The target is a hemerythrin domain-containing protein from Alicyclobacillus.

Target sequence: MTGPALRHLESHHAIHEYARQEAEAMTALLERAVERQETGLAVQIAYVLIEHWETRTLCHAASEEQGLYPEIVRLEPDKESVVHTLTRDHELMRMAVEEIKELLHNDEPIVEAVRRFHLLLWVENMHSRDEERRLIATLNKRPETAS

Starting binder sequence: MSRELALRLVARFFRAYRKGRLDVTAFVKLLQRMGMNPDDARRFISRLDENGPTDEEVYEILMEALRSARR

Computed backbone of the complex, before any changes:
Amino acid sequence: MTGPALRHLESHHAIHEYARQEAEAMTALLERAVERQETGLAVQIAYVLIEHWETRTLCHAASEEQGLYPEIVRLEPDKESVVHTLTRDHELMRMAVEEIKELLHNDEPIVEAVRRFHLLLWVENMHSRDEERRLIATLNKRPETAS
Amino acid sequence: MSRELALRLVARFFRAYRKGRLDVTAFVKLLQRMGMNPDDARRFISRLDENGPTDEEVYEILMEALRSARR
Repeated sequence: MTGPALRHLESHHAIHEYARQEAEAMTALLERAVERQETGLAVQIAYVLIEHWETRTLCHAASEEQGLYPEIVRLEPDKESVVHTLTRDHELMRMAVEEIKELLHNDEPIVEAVRRFHLLLWVENMHSRDEERRLIATLNKRPETAS
Repeated sequence: MSRELALRLVARFFRAYRKGRLDVTAFVKLLQRMGMNPDDARRFISRLDENGPTDEEVYEILMEALRSARR
């Protein structure tokens, strides 16, 4: 497998796996704090989770939209609709993060933030698998055989 | 939770603590939930505060502390 590290299937997979595992674990710690009625701790964990989503997964998503996705569409115009679908997943995750921020700013019940953190995990998991199967894996095969 | 994941989480919690996003009480509780007794957790945090380490140095201090804690 050749090409930039971002295009290597294993490197791309590891980026998504590490960020998701960390988010899953922190969401579990948040749920534990809520179960124990530790509201102050729960709010602090929630803000750590927001920063994690913004600086890891969503930062990576923005990089894809600004670099990888346009490059793929330039090389393979037939992939434009796939790229639009994958970009929509990113927008759903951004909307969820913004809703969590608003919930916390308005002192809404923390369980509502927990629901959105679970939504983020579900959407990211589906998005990551769809991206690898429909976009990343097919790209790596084509450059090695094309003229 | 694997040891590698635990280490990545604690490094992230330490960065949040340095930014003021986590207070010391919250950080101690998180370390306890991950297997460190309260006294060791407070000593660990105190070592980090006094030394101002890089992320790599935080990782090494944490590896030592977790090996000693015996879960």

The structures described here, and every verdict on binding, are computed estimates of how good the interface looks; no experiment stands behind them.

The first mutant carries p.Glu4Asp + p.Arg12Val + p.Pro38Glu, made on the starting design, which serves as the current lead. In the binder's first helix, Arg12 forms a salt bridge with target Glu22, hydrogen-bonds to target His52 and lies against target Met26 and Val48, with the like charge of target Arg56 close by. Binder residues 4 and 38 have no steady contact. It is p.Glu4Asp + p.Arg12Val + p.Pro38Glu whose consequences for binding are reported here: binding is predicted to improve. Val12 keeps contact with target Met26 and His52, while binder Ala16 and Arg21 both gain target Val48. Shedding a charge near Arg56 in favor of a small hydrophobic side chain may help, but the three mutations are not separated. All three are carried forward.

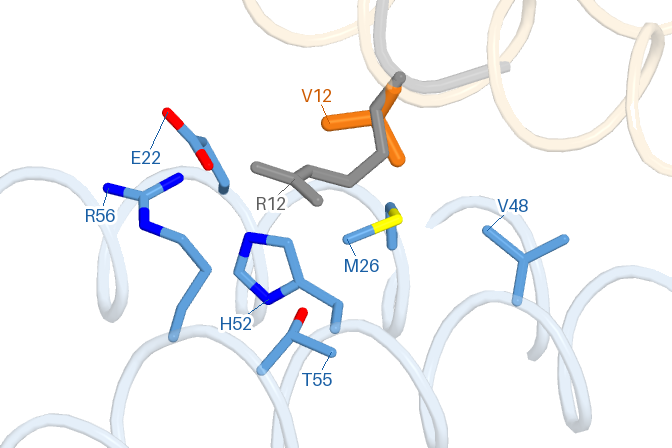
Close-up of p.Arg12Val, with the old side chain in gray, the new one in orange and target residues Glu22, Met26, Val48, His52, Thr55 and Arg56 in blue. Throughout, dashed lines are the polar contacts of just the one model drawn; the discussion ignores those that don't recur across predictions.

The next mutant adds p.Arg3Ile + p.Leu7Phe + p.Pro53Phe to the current lead. None of the three binder residues has a steady contact with the target. Grafting p.Arg3Ile + p.Leu7Phe + p.Pro53Phe onto the current lead leaves its predicted grip on the target about unchanged. The new side chains touch nothing either, which probably explains the small effect, although binder Leu22 settles more firmly on target Gln44 and Val48. The mutations are not kept.

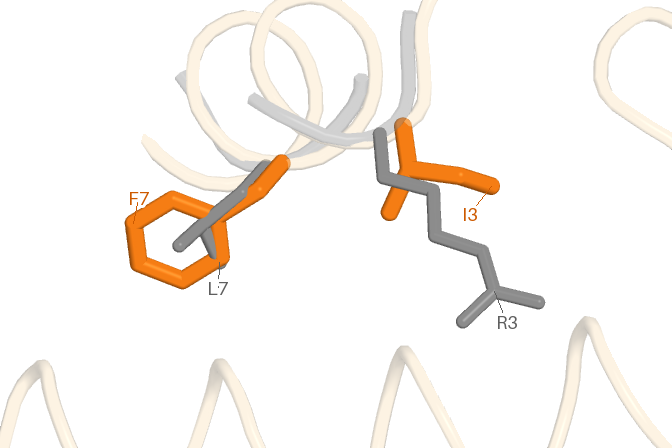
Close-up of p.Arg3Ile and p.Leu7Phe, with no target residue close enough to be drawn.

Another mutant combines p.Leu5Ile + p.Leu22Gln + p.Ala26Arg. In the current lead, Leu5 on helix 1 rests on target Gln21 and Glu22, while Leu22, in the loop, and Ala26, on helix 2, make only light contact around target Gln44. The p.Leu5Ile + p.Leu22Gln + p.Ala26Arg form of the binder is predicted to grip the target far less tightly. The binder takes up a different pose: Ile5 now meets target Leu29, Arg32, Ala33, Arg36 and Leu41, Gln22 comes only near Arg56, and Arg26 reaches Thr55. The original contacts are evidently easy to lose, but which mutation displaces them is unclear. The current lead stands.

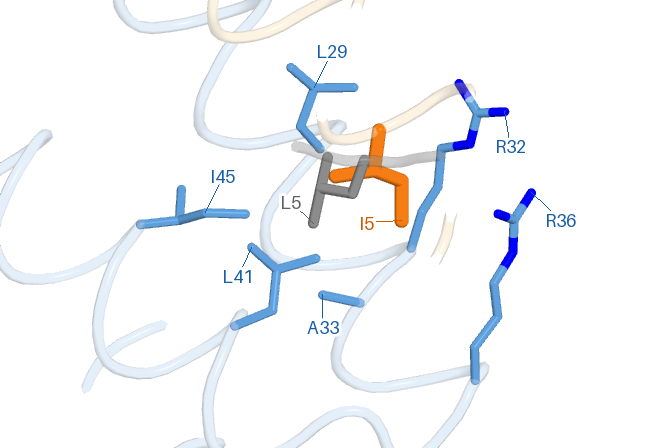
Close-up of p.Leu5Ile, the old binder laid onto the new pose, with target residues Leu29, Arg32, Ala33, Arg36, Leu41 and Ile45.

The mutations p.Arg8Ser + p.Ala26Lys + p.Arg33Ala come next. Binder Arg8 is bound to target Glu22 by a salt bridge and to Gln21 by a hydrogen bond, and also touches Tyr18. Arg33, on helix 2, pairs with target Glu38 but lies against the like-charged Arg36; Ala26 has slight contact with Leu41 and Gln44. For binding to the target, p.Arg8Ser + p.Ala26Lys + p.Arg33Ala is predicted to be strongly detrimental. Ser8 keeps a hydrogen bond to Glu22, Lys26 gains contact with Gly40, Leu41 and Gln44, and Ala33 retains only a backbone hydrogen bond to Arg32. The loss of two salt bridges to target acids is a likely reason. The mutant is dropped.

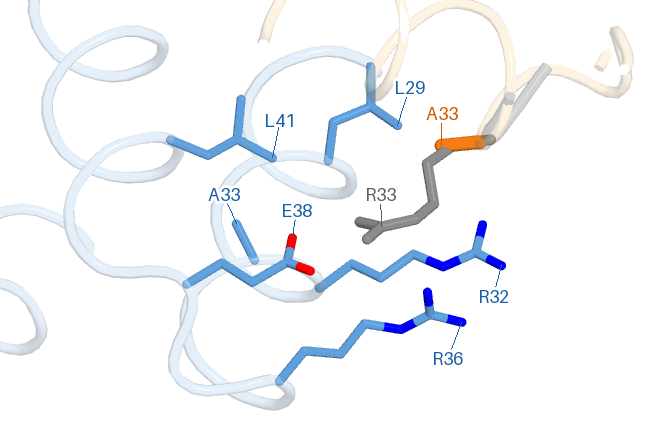
Close-up of p.Arg33Ala, with target residues Leu29, Arg32, Ala33, Arg36, Glu38 and Leu41.

The same two arginines change again in p.Arg8Gln + p.Ala16Ile + p.Arg33Ile, along with Ala16, a helix 1 residue resting on target Val48. It is p.Arg8Gln + p.Ala16Ile + p.Arg33Ile whose consequences for binding are reported here: binding is predicted to worsen greatly. Gln8 still hydrogen-bonds to target Glu22 but cannot form a salt bridge, being uncharged. Ile16 stays on Val48, and Ile33 touches Arg32, Ala33 and Arg36, with no partner for Glu38. Missing charge pairs again seem a plausible cause, though the shares of the three mutations are unknown. The current lead is unchanged.

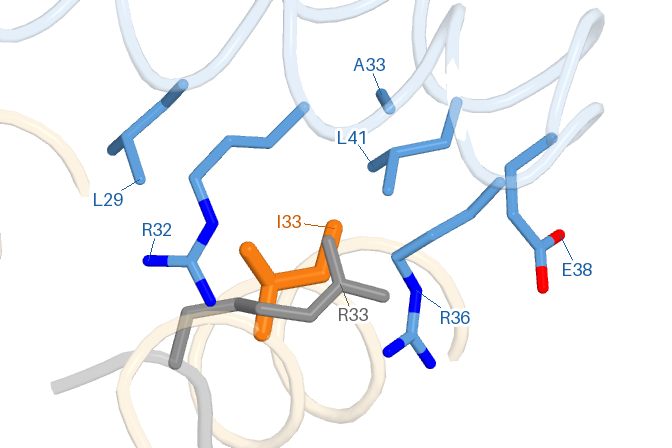
Close-up of p.Arg33Ile, with target residues Leu29, Arg32, Ala33, Arg36, Glu38 and Leu41.

A further mutant brings together p.Leu5Phe + p.Ala16Lys + p.Leu30Thr. Leu5 touches target Gln21 and Glu22, Ala16 touches Val48, and Leu30, on helix 2, sits among target Leu29, Leu41 and Ile45. Grafting p.Leu5Phe + p.Ala16Lys + p.Leu30Thr onto the current lead is predicted to loosen its grip on the target severely. The model finds no reliable placement for this binder, so no new contacts can be read. Placing a charge by Val48 and a polar threonine among aliphatic residues may both contribute. None of it is retained.

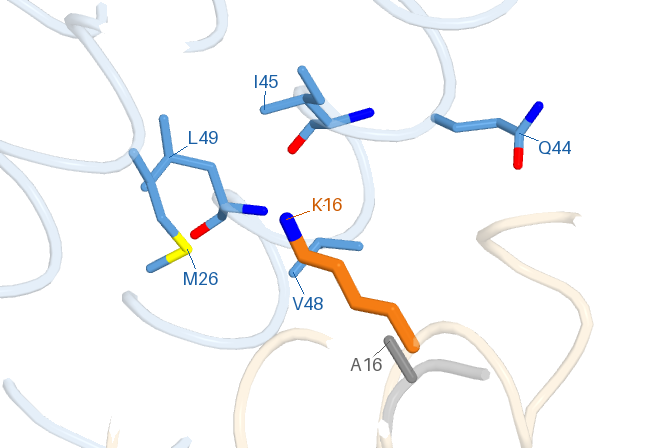
Close-up of p.Ala16Lys, the variant laid onto the earlier design's pose, with target residues Met26, Gln44, Ile45, Val48 and Leu49.

In p.Arg8Lys + p.Phe13Tyr + p.Lys19Thr, all three residues belong to helix 1. Arg8 holds target Glu22 and Gln21, Phe13 lies on Met26 and Leu29, and Lys19 forms a salt bridge with Glu51. The p.Arg8Lys + p.Phe13Tyr + p.Lys19Thr form of the binder is predicted to grip the target far less tightly. Here too the predicted pose is unreliable. Lys8 preserves the positive charge, so charge at that position is not enough to rescue this combination; Tyr13 brings a polar hydroxyl to a hydrophobic patch, and Thr19 cannot pair with Glu51. The lead remains as it was.

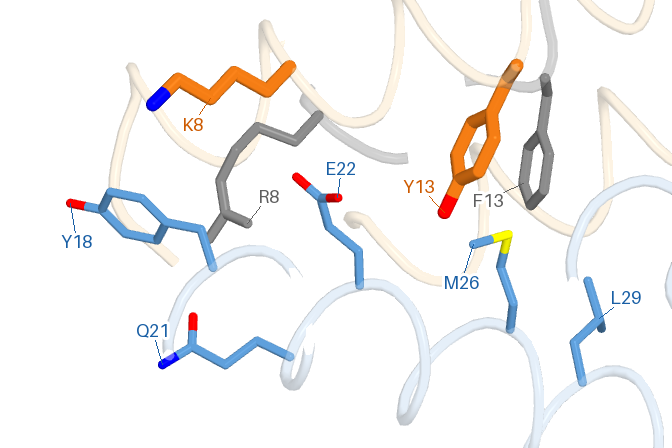
Close-up of p.Arg8Lys and p.Phe13Tyr, with target residues Tyr18, Gln21, Glu22, Met26 and Leu29.

Next is p.Arg21Lys + p.Ala26Glu + p.Leu30Asp. Loop residue Arg21 contacts target Tyr47 and Val48 and pairs with Glu51, Ala26 barely reaches Leu41 and Gln44, and Leu30 fills the patch of Leu29, Leu41 and Ile45. For binding to the target, p.Arg21Lys + p.Ala26Glu + p.Leu30Asp is predicted to be strongly detrimental. The binder shifts to another pose, in which Asp30 forms salt bridges with target Arg32 and Arg36, Glu26 pairs with Arg36, and Lys21 comes only near Glu38. The new charge pairs apparently do not repay the lost hydrophobic contact. The mutations are discarded.

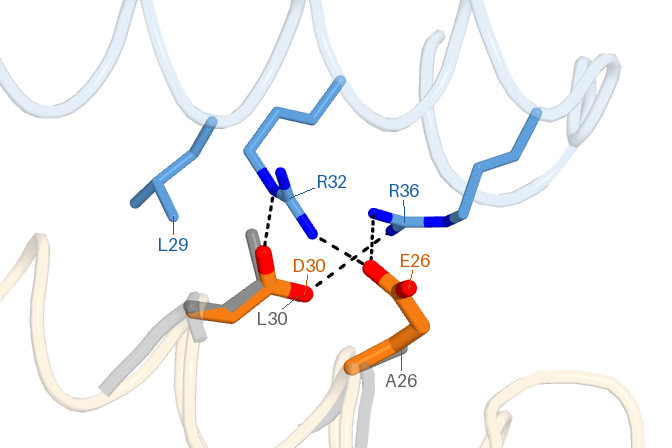
Close-up of p.Leu30Asp and p.Ala26Glu, the old binder laid onto the new pose, with target residues Leu29, Arg32 and Arg36.

The mutant p.Arg8Met + p.Leu9Lys + p.Leu30Lys alters Arg8, with its hold on target Glu22 and Gln21; Leu9, which touches Glu22 and Ala25; and Leu30, on Leu29, Leu41 and Ile45. It is p.Arg8Met + p.Leu9Lys + p.Leu30Lys whose consequences for binding are reported here: binding is predicted to worsen greatly. The pose changes. Met8 moves onto target Met26, Leu29, Ile45 and Val48, Lys9 pairs with Glu22 but comes close to Arg56, and Lys30 has only faint contact with Tyr18 and Glu22. A lysine is a poor substitute for leucine on an aliphatic patch, which may be part of the problem. The current lead holds its place.

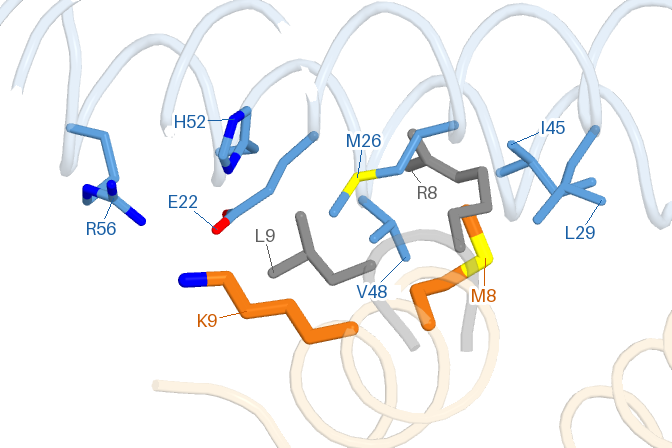
Close-up of p.Arg8Met and p.Leu9Lys, the old binder laid onto the new pose, with target residues Glu22, Met26, Leu29, Ile45, Val48, His52 and Arg56.

The mutations p.Thr25Glu + p.Met34Leu + p.Gly52Asp fall at binder positions without steady target contact, two on helix 2 and one in a loop. Grafting p.Thr25Glu + p.Met34Leu + p.Gly52Asp onto the current lead is predicted to improve its grip on the target. The new residues touch nothing themselves. Elsewhere, binder Leu9 gains target Met26, Leu22 sits more firmly on Gln44 and Val48, and Arg33 moves off Arg36. The contacts do not show how the mutations bring this about. All three join the lead.

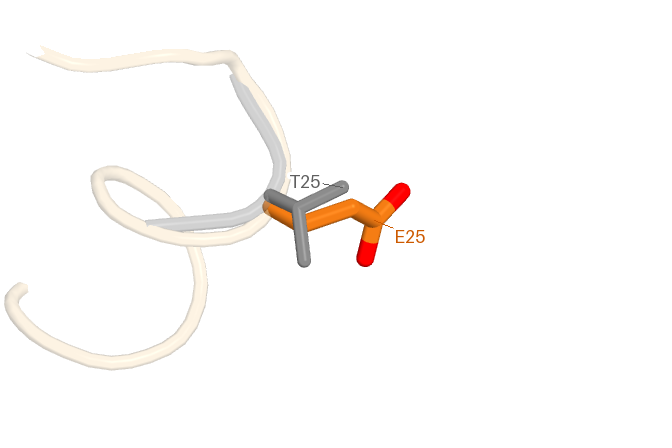
Close-up of p.Thr25Glu, with no target residue close enough to be drawn.

On this new lead comes p.Lys19Arg + p.Arg33Asp + p.Arg71Gln. Lys19 pairs with target Glu51; Arg33 touches Leu29 and pairs with Glu38, near the like-charged Arg36; Arg71 is free of the target. The p.Lys19Arg + p.Arg33Asp + p.Arg71Gln form of the binder is predicted to grip the target about as tightly. Asp33 stays on Leu29 and exchanges the Glu38 salt bridge for one with Arg36, a fair trade of charges by inference. Arg19 loses steady contact, while binder Arg21 touches Glu51 more fully. The lead is not replaced.

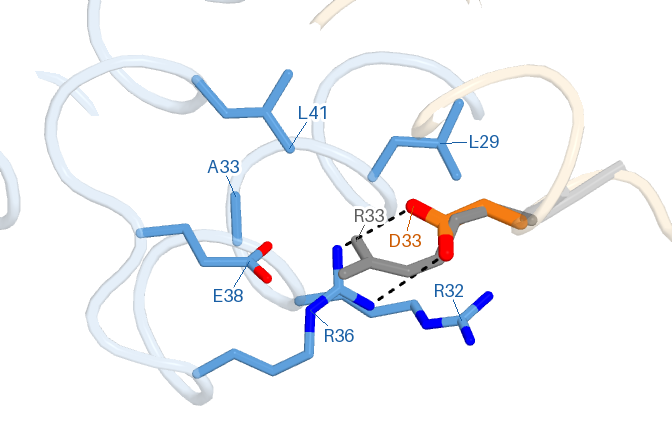
Close-up of p.Arg33Asp in the mutant with p.Lys19Arg and p.Arg71Gln, with target residues Leu29, Arg32, Ala33, Arg36, Glu38 and Leu41.

A close relative, p.Lys19Arg + p.Arg33Asp + p.Asp49Ala, alters the same two contact residues and Asp49, a helix 3 residue away from the target. For binding to the target, p.Lys19Arg + p.Arg33Asp + p.Asp49Ala is predicted to be about neutral. Arg19 now keeps the salt bridge with target Glu51, as its positive charge allows, and Asp33 pairs with Arg36 while its backbone hydrogen-bonds to Arg32. The lead stays.

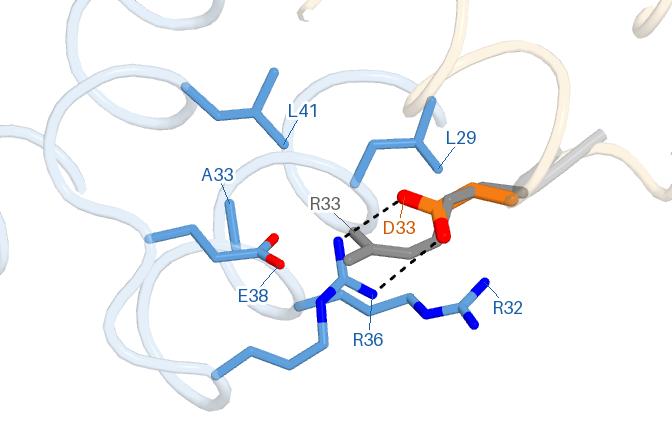
Close-up of p.Arg33Asp in the mutant with p.Lys19Arg and p.Asp49Ala, with target residues Leu29, Arg32, Ala33, Arg36, Glu38 and Leu41.

The mutant p.Arg8Asn + p.Val12Asn + p.Leu22Gln replaces Arg8, bound to target Glu22 and Gln21; Val12, on Met26 and His52; and Leu22, on Gln44 and Val48. It is p.Arg8Asn + p.Val12Asn + p.Leu22Gln whose consequences for binding are reported here: binding is predicted to worsen greatly. No trustworthy pose emerges. The set removes one charge and two hydrophobic side chains, a likely but undivided cause. It is set aside.

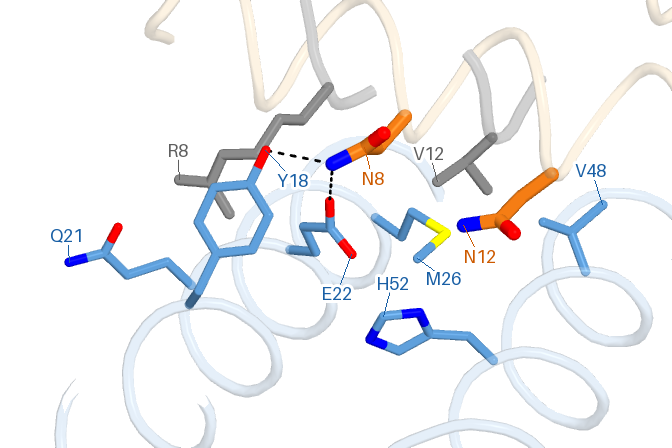
Close-up of p.Arg8Asn and p.Val12Asn, with target residues Tyr18, Gln21, Glu22, Met26, Val48 and His52.

With p.Arg8Gln + p.Arg21His + p.Leu22Ile, the mutations reach Arg8 on target Glu22, Arg21 on Tyr47, Val48 and Glu51, and Leu22 on Gln44 and Val48. Grafting p.Arg8Gln + p.Arg21His + p.Leu22Ile onto the current lead is predicted to loosen its grip on the target. Gln8 and His21 keep hydrogen bonds to Glu22 and Glu51 respectively, but both salt bridges go, and Ile22 no longer reaches Val48. Weaker pairing with the target's acids is the probable reason. The lead is kept.

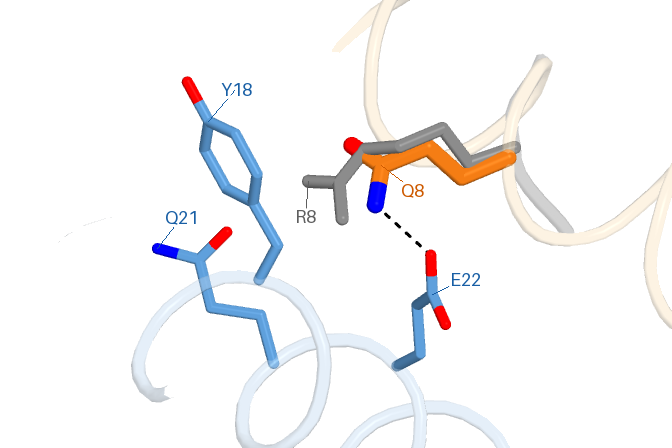
Close-up of p.Arg8Gln, with target residues Tyr18, Gln21 and Glu22.

Three arginines change in p.Arg8Tyr + p.Arg21Tyr + p.Arg33Ala, which in the lead pair with target Glu22, Glu51 and Glu38 respectively. The p.Arg8Tyr + p.Arg21Tyr + p.Arg33Ala form of the binder is predicted to grip the target less tightly. Tyr8 touches Glu22 and His52, Tyr21 touches Glu51, and Ala33 has little contact with anything. Aromatic contact seems not to make up for three lost salt bridges. The mutations go no further.

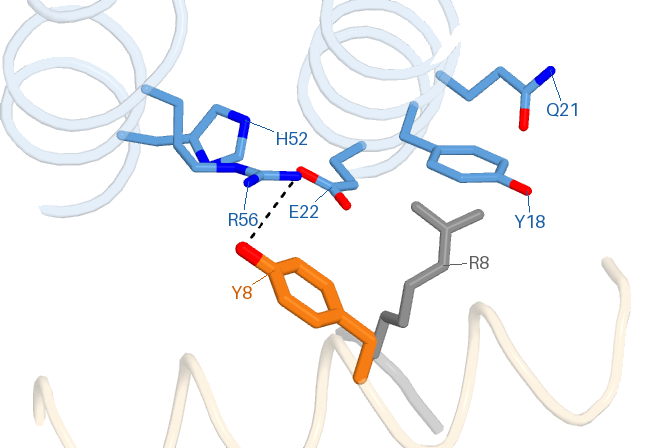
Close-up of p.Arg8Tyr, with target residues Tyr18, Gln21, Glu22, His52 and Arg56.

The mutant p.Val12Ile + p.Arg33Asp + p.Ser46Gly changes Val12, on target Met26 and His52; Arg33, paired with Glu38; and Ser46, which makes no contact. For binding to the target, p.Val12Ile + p.Arg33Asp + p.Ser46Gly is predicted to be about neutral. Ile12 keeps Met26 and exchanges His52 for Glu22, while Asp33 pairs with Arg36. Isoleucine remains hydrophobic, which probably explains why it is tolerated. The lead does not change.

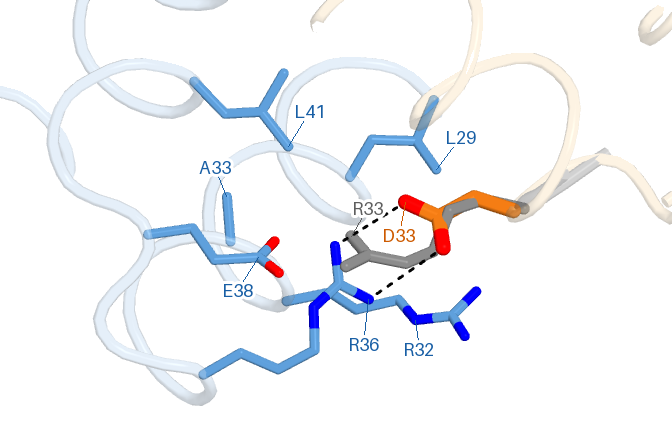
Close-up of p.Arg33Asp in the mutant with p.Val12Ile and p.Ser46Gly, with target residues Leu29, Arg32, Ala33, Arg36, Glu38 and Leu41.

In p.Ala6Lys + p.Ala26Ser + p.Arg33Asp, Ala6 is clear of the target, Ala26 lies lightly by target Leu41 and Gln44, and Arg33 pairs with Glu38. It is p.Ala6Lys + p.Ala26Ser + p.Arg33Asp whose consequences for binding are reported here: binding is predicted to hold at about the same level. Ser26 gains a hydrogen bond to Gln44, and Asp33 again turns to Arg36. The added hydrogen bond brings no visible benefit. The lead is retained.

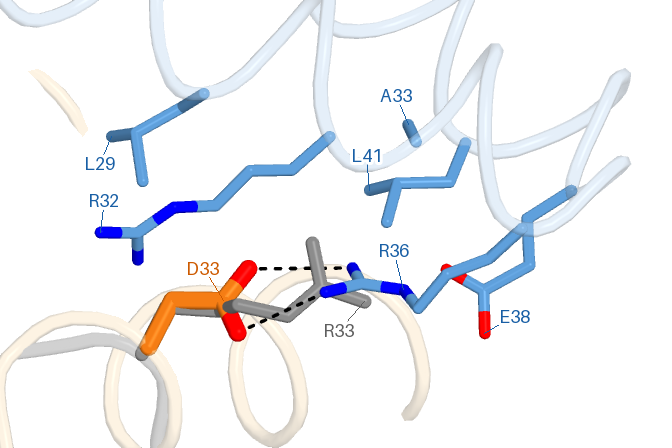
Close-up of p.Arg33Asp in the mutant with p.Ala6Lys and p.Ala26Ser, with target residues Leu29, Arg32, Ala33, Arg36, Glu38 and Leu41.

The mutant p.Val24Phe + p.Ala26Asn + p.Arg33Asp pairs changes at the same two helix 2 contact positions with one at Val24, which does not touch the target. Grafting p.Val24Phe + p.Ala26Asn + p.Arg33Asp onto the current lead leaves its predicted grip on the target about unchanged. Asn26 contacts target Leu41 and hydrogen-bonds to Gln44, and Asp33 pairs with both Arg32 and Arg36, but binder Leu22 loses Gln44 and Val48. These gains and losses may offset each other. The lead stands.

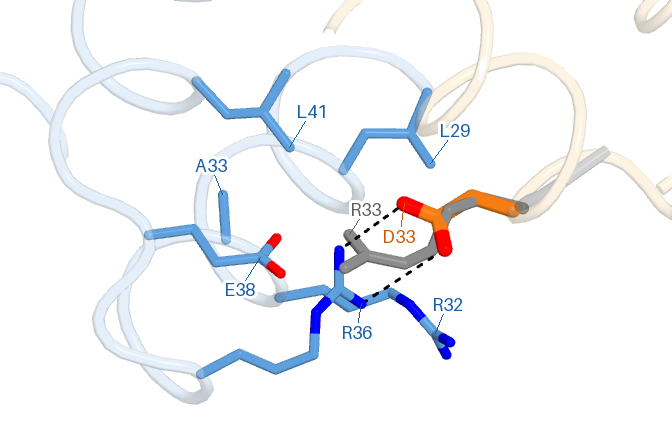
Close-up of p.Arg33Asp in the mutant with p.Val24Phe and p.Ala26Asn, with target residues Leu29, Arg32, Ala33, Arg36, Glu38 and Leu41.

The mutant p.Leu9Phe + p.Arg21Asn + p.Asp23Leu alters Leu9, on target Glu22, Ala25 and Met26; Arg21, on Tyr47, Val48 and Glu51; and Asp23, whose side chain and backbone both hydrogen-bond to Gln44. The p.Leu9Phe + p.Arg21Asn + p.Asp23Leu form of the binder is predicted to grip the target far less tightly. Phe9 touches the same residues as before, Asn21 has only slight contact, and Leu23 keeps the backbone hydrogen bond alone. The lost Glu51 salt bridge and Gln44 hydrogen bond are likely contributors. The mutations are rejected.

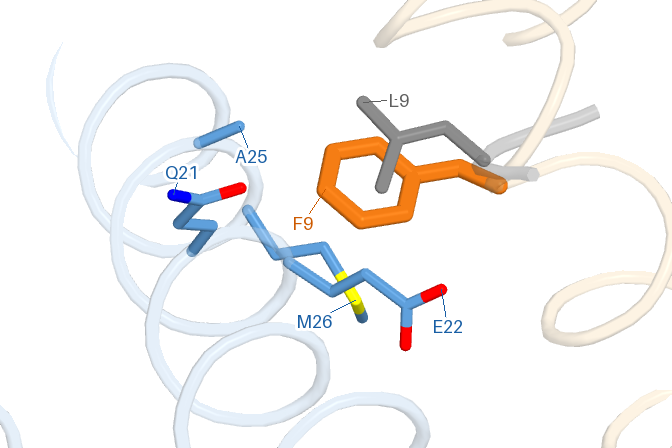
Close-up of p.Leu9Phe, with target residues Gln21, Glu22, Ala25 and Met26.

The best design overall is therefore the lead that unites p.Glu4Asp + p.Arg12Val + p.Pro38Glu with p.Thr25Glu + p.Met34Leu + p.Gly52Asp, and it is predicted to bind better than the start: MSRDLALRLVAVFFRAYRKGRLDVEAFVKLLQRLGMNEDDARRFISRLDENDPTDEEVYEILMEALRSARR

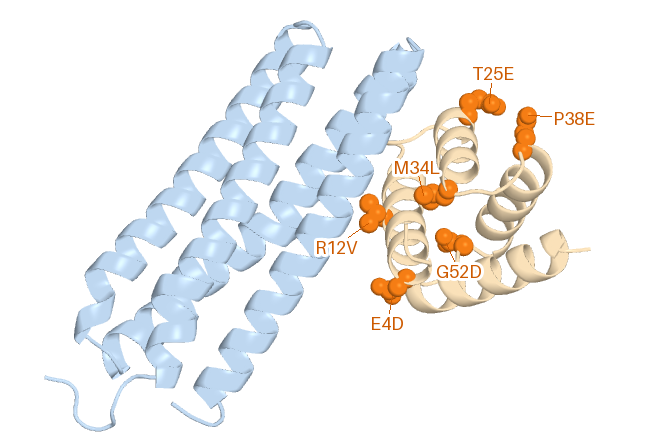
The whole final complex, with the target in pale blue, the binder in pale orange and the side chains that differ from the start as orange spheres.

The predictions favor a binder that answers this target's acids with positive charge and its aliphatic patches with hydrophobic side chains. Arginine at position 8, facing target Glu22 and Gln21, looks most important: serine, glutamine, lysine, methionine, asparagine and tyrosine all appear in weaker mutants, though never alone. Arginine at 21, near Tyr47 and Glu51, follows the same pattern. Position 19 accepts lysine or arginine opposite Glu51, whereas threonine occurs only in a failing set. Leucine at 30 suits Leu29, Leu41 and Ile45, and threonine, aspartate and lysine there all accompany large losses. Leucines at 5, 9 and 22 and phenylalanine at 13 are also best left alone, with the same caution about combined mutations. Position 12 favors valine or isoleucine beside Met26. Small Ala16 and hydrogen-bonding Asp23 are worth keeping, on thinner evidence.

Some positions are more forgiving. Aspartate at 33 is repeatedly tolerated, since it can pair with Arg36 in place of Glu38; alanine and isoleucine there appear only in weaker mutants that also lose Arg8. Position 26 tolerates small polar residues, while its charged variants all come in failing sets. Changes away from the interface are mostly neutral, yet one such trio is predicted to help for reasons the contacts do not reveal. What to avoid, above all, is giving up the arginines that meet target acids or placing polar or charged groups on the Leu29, Leu41 and Ile45 patch.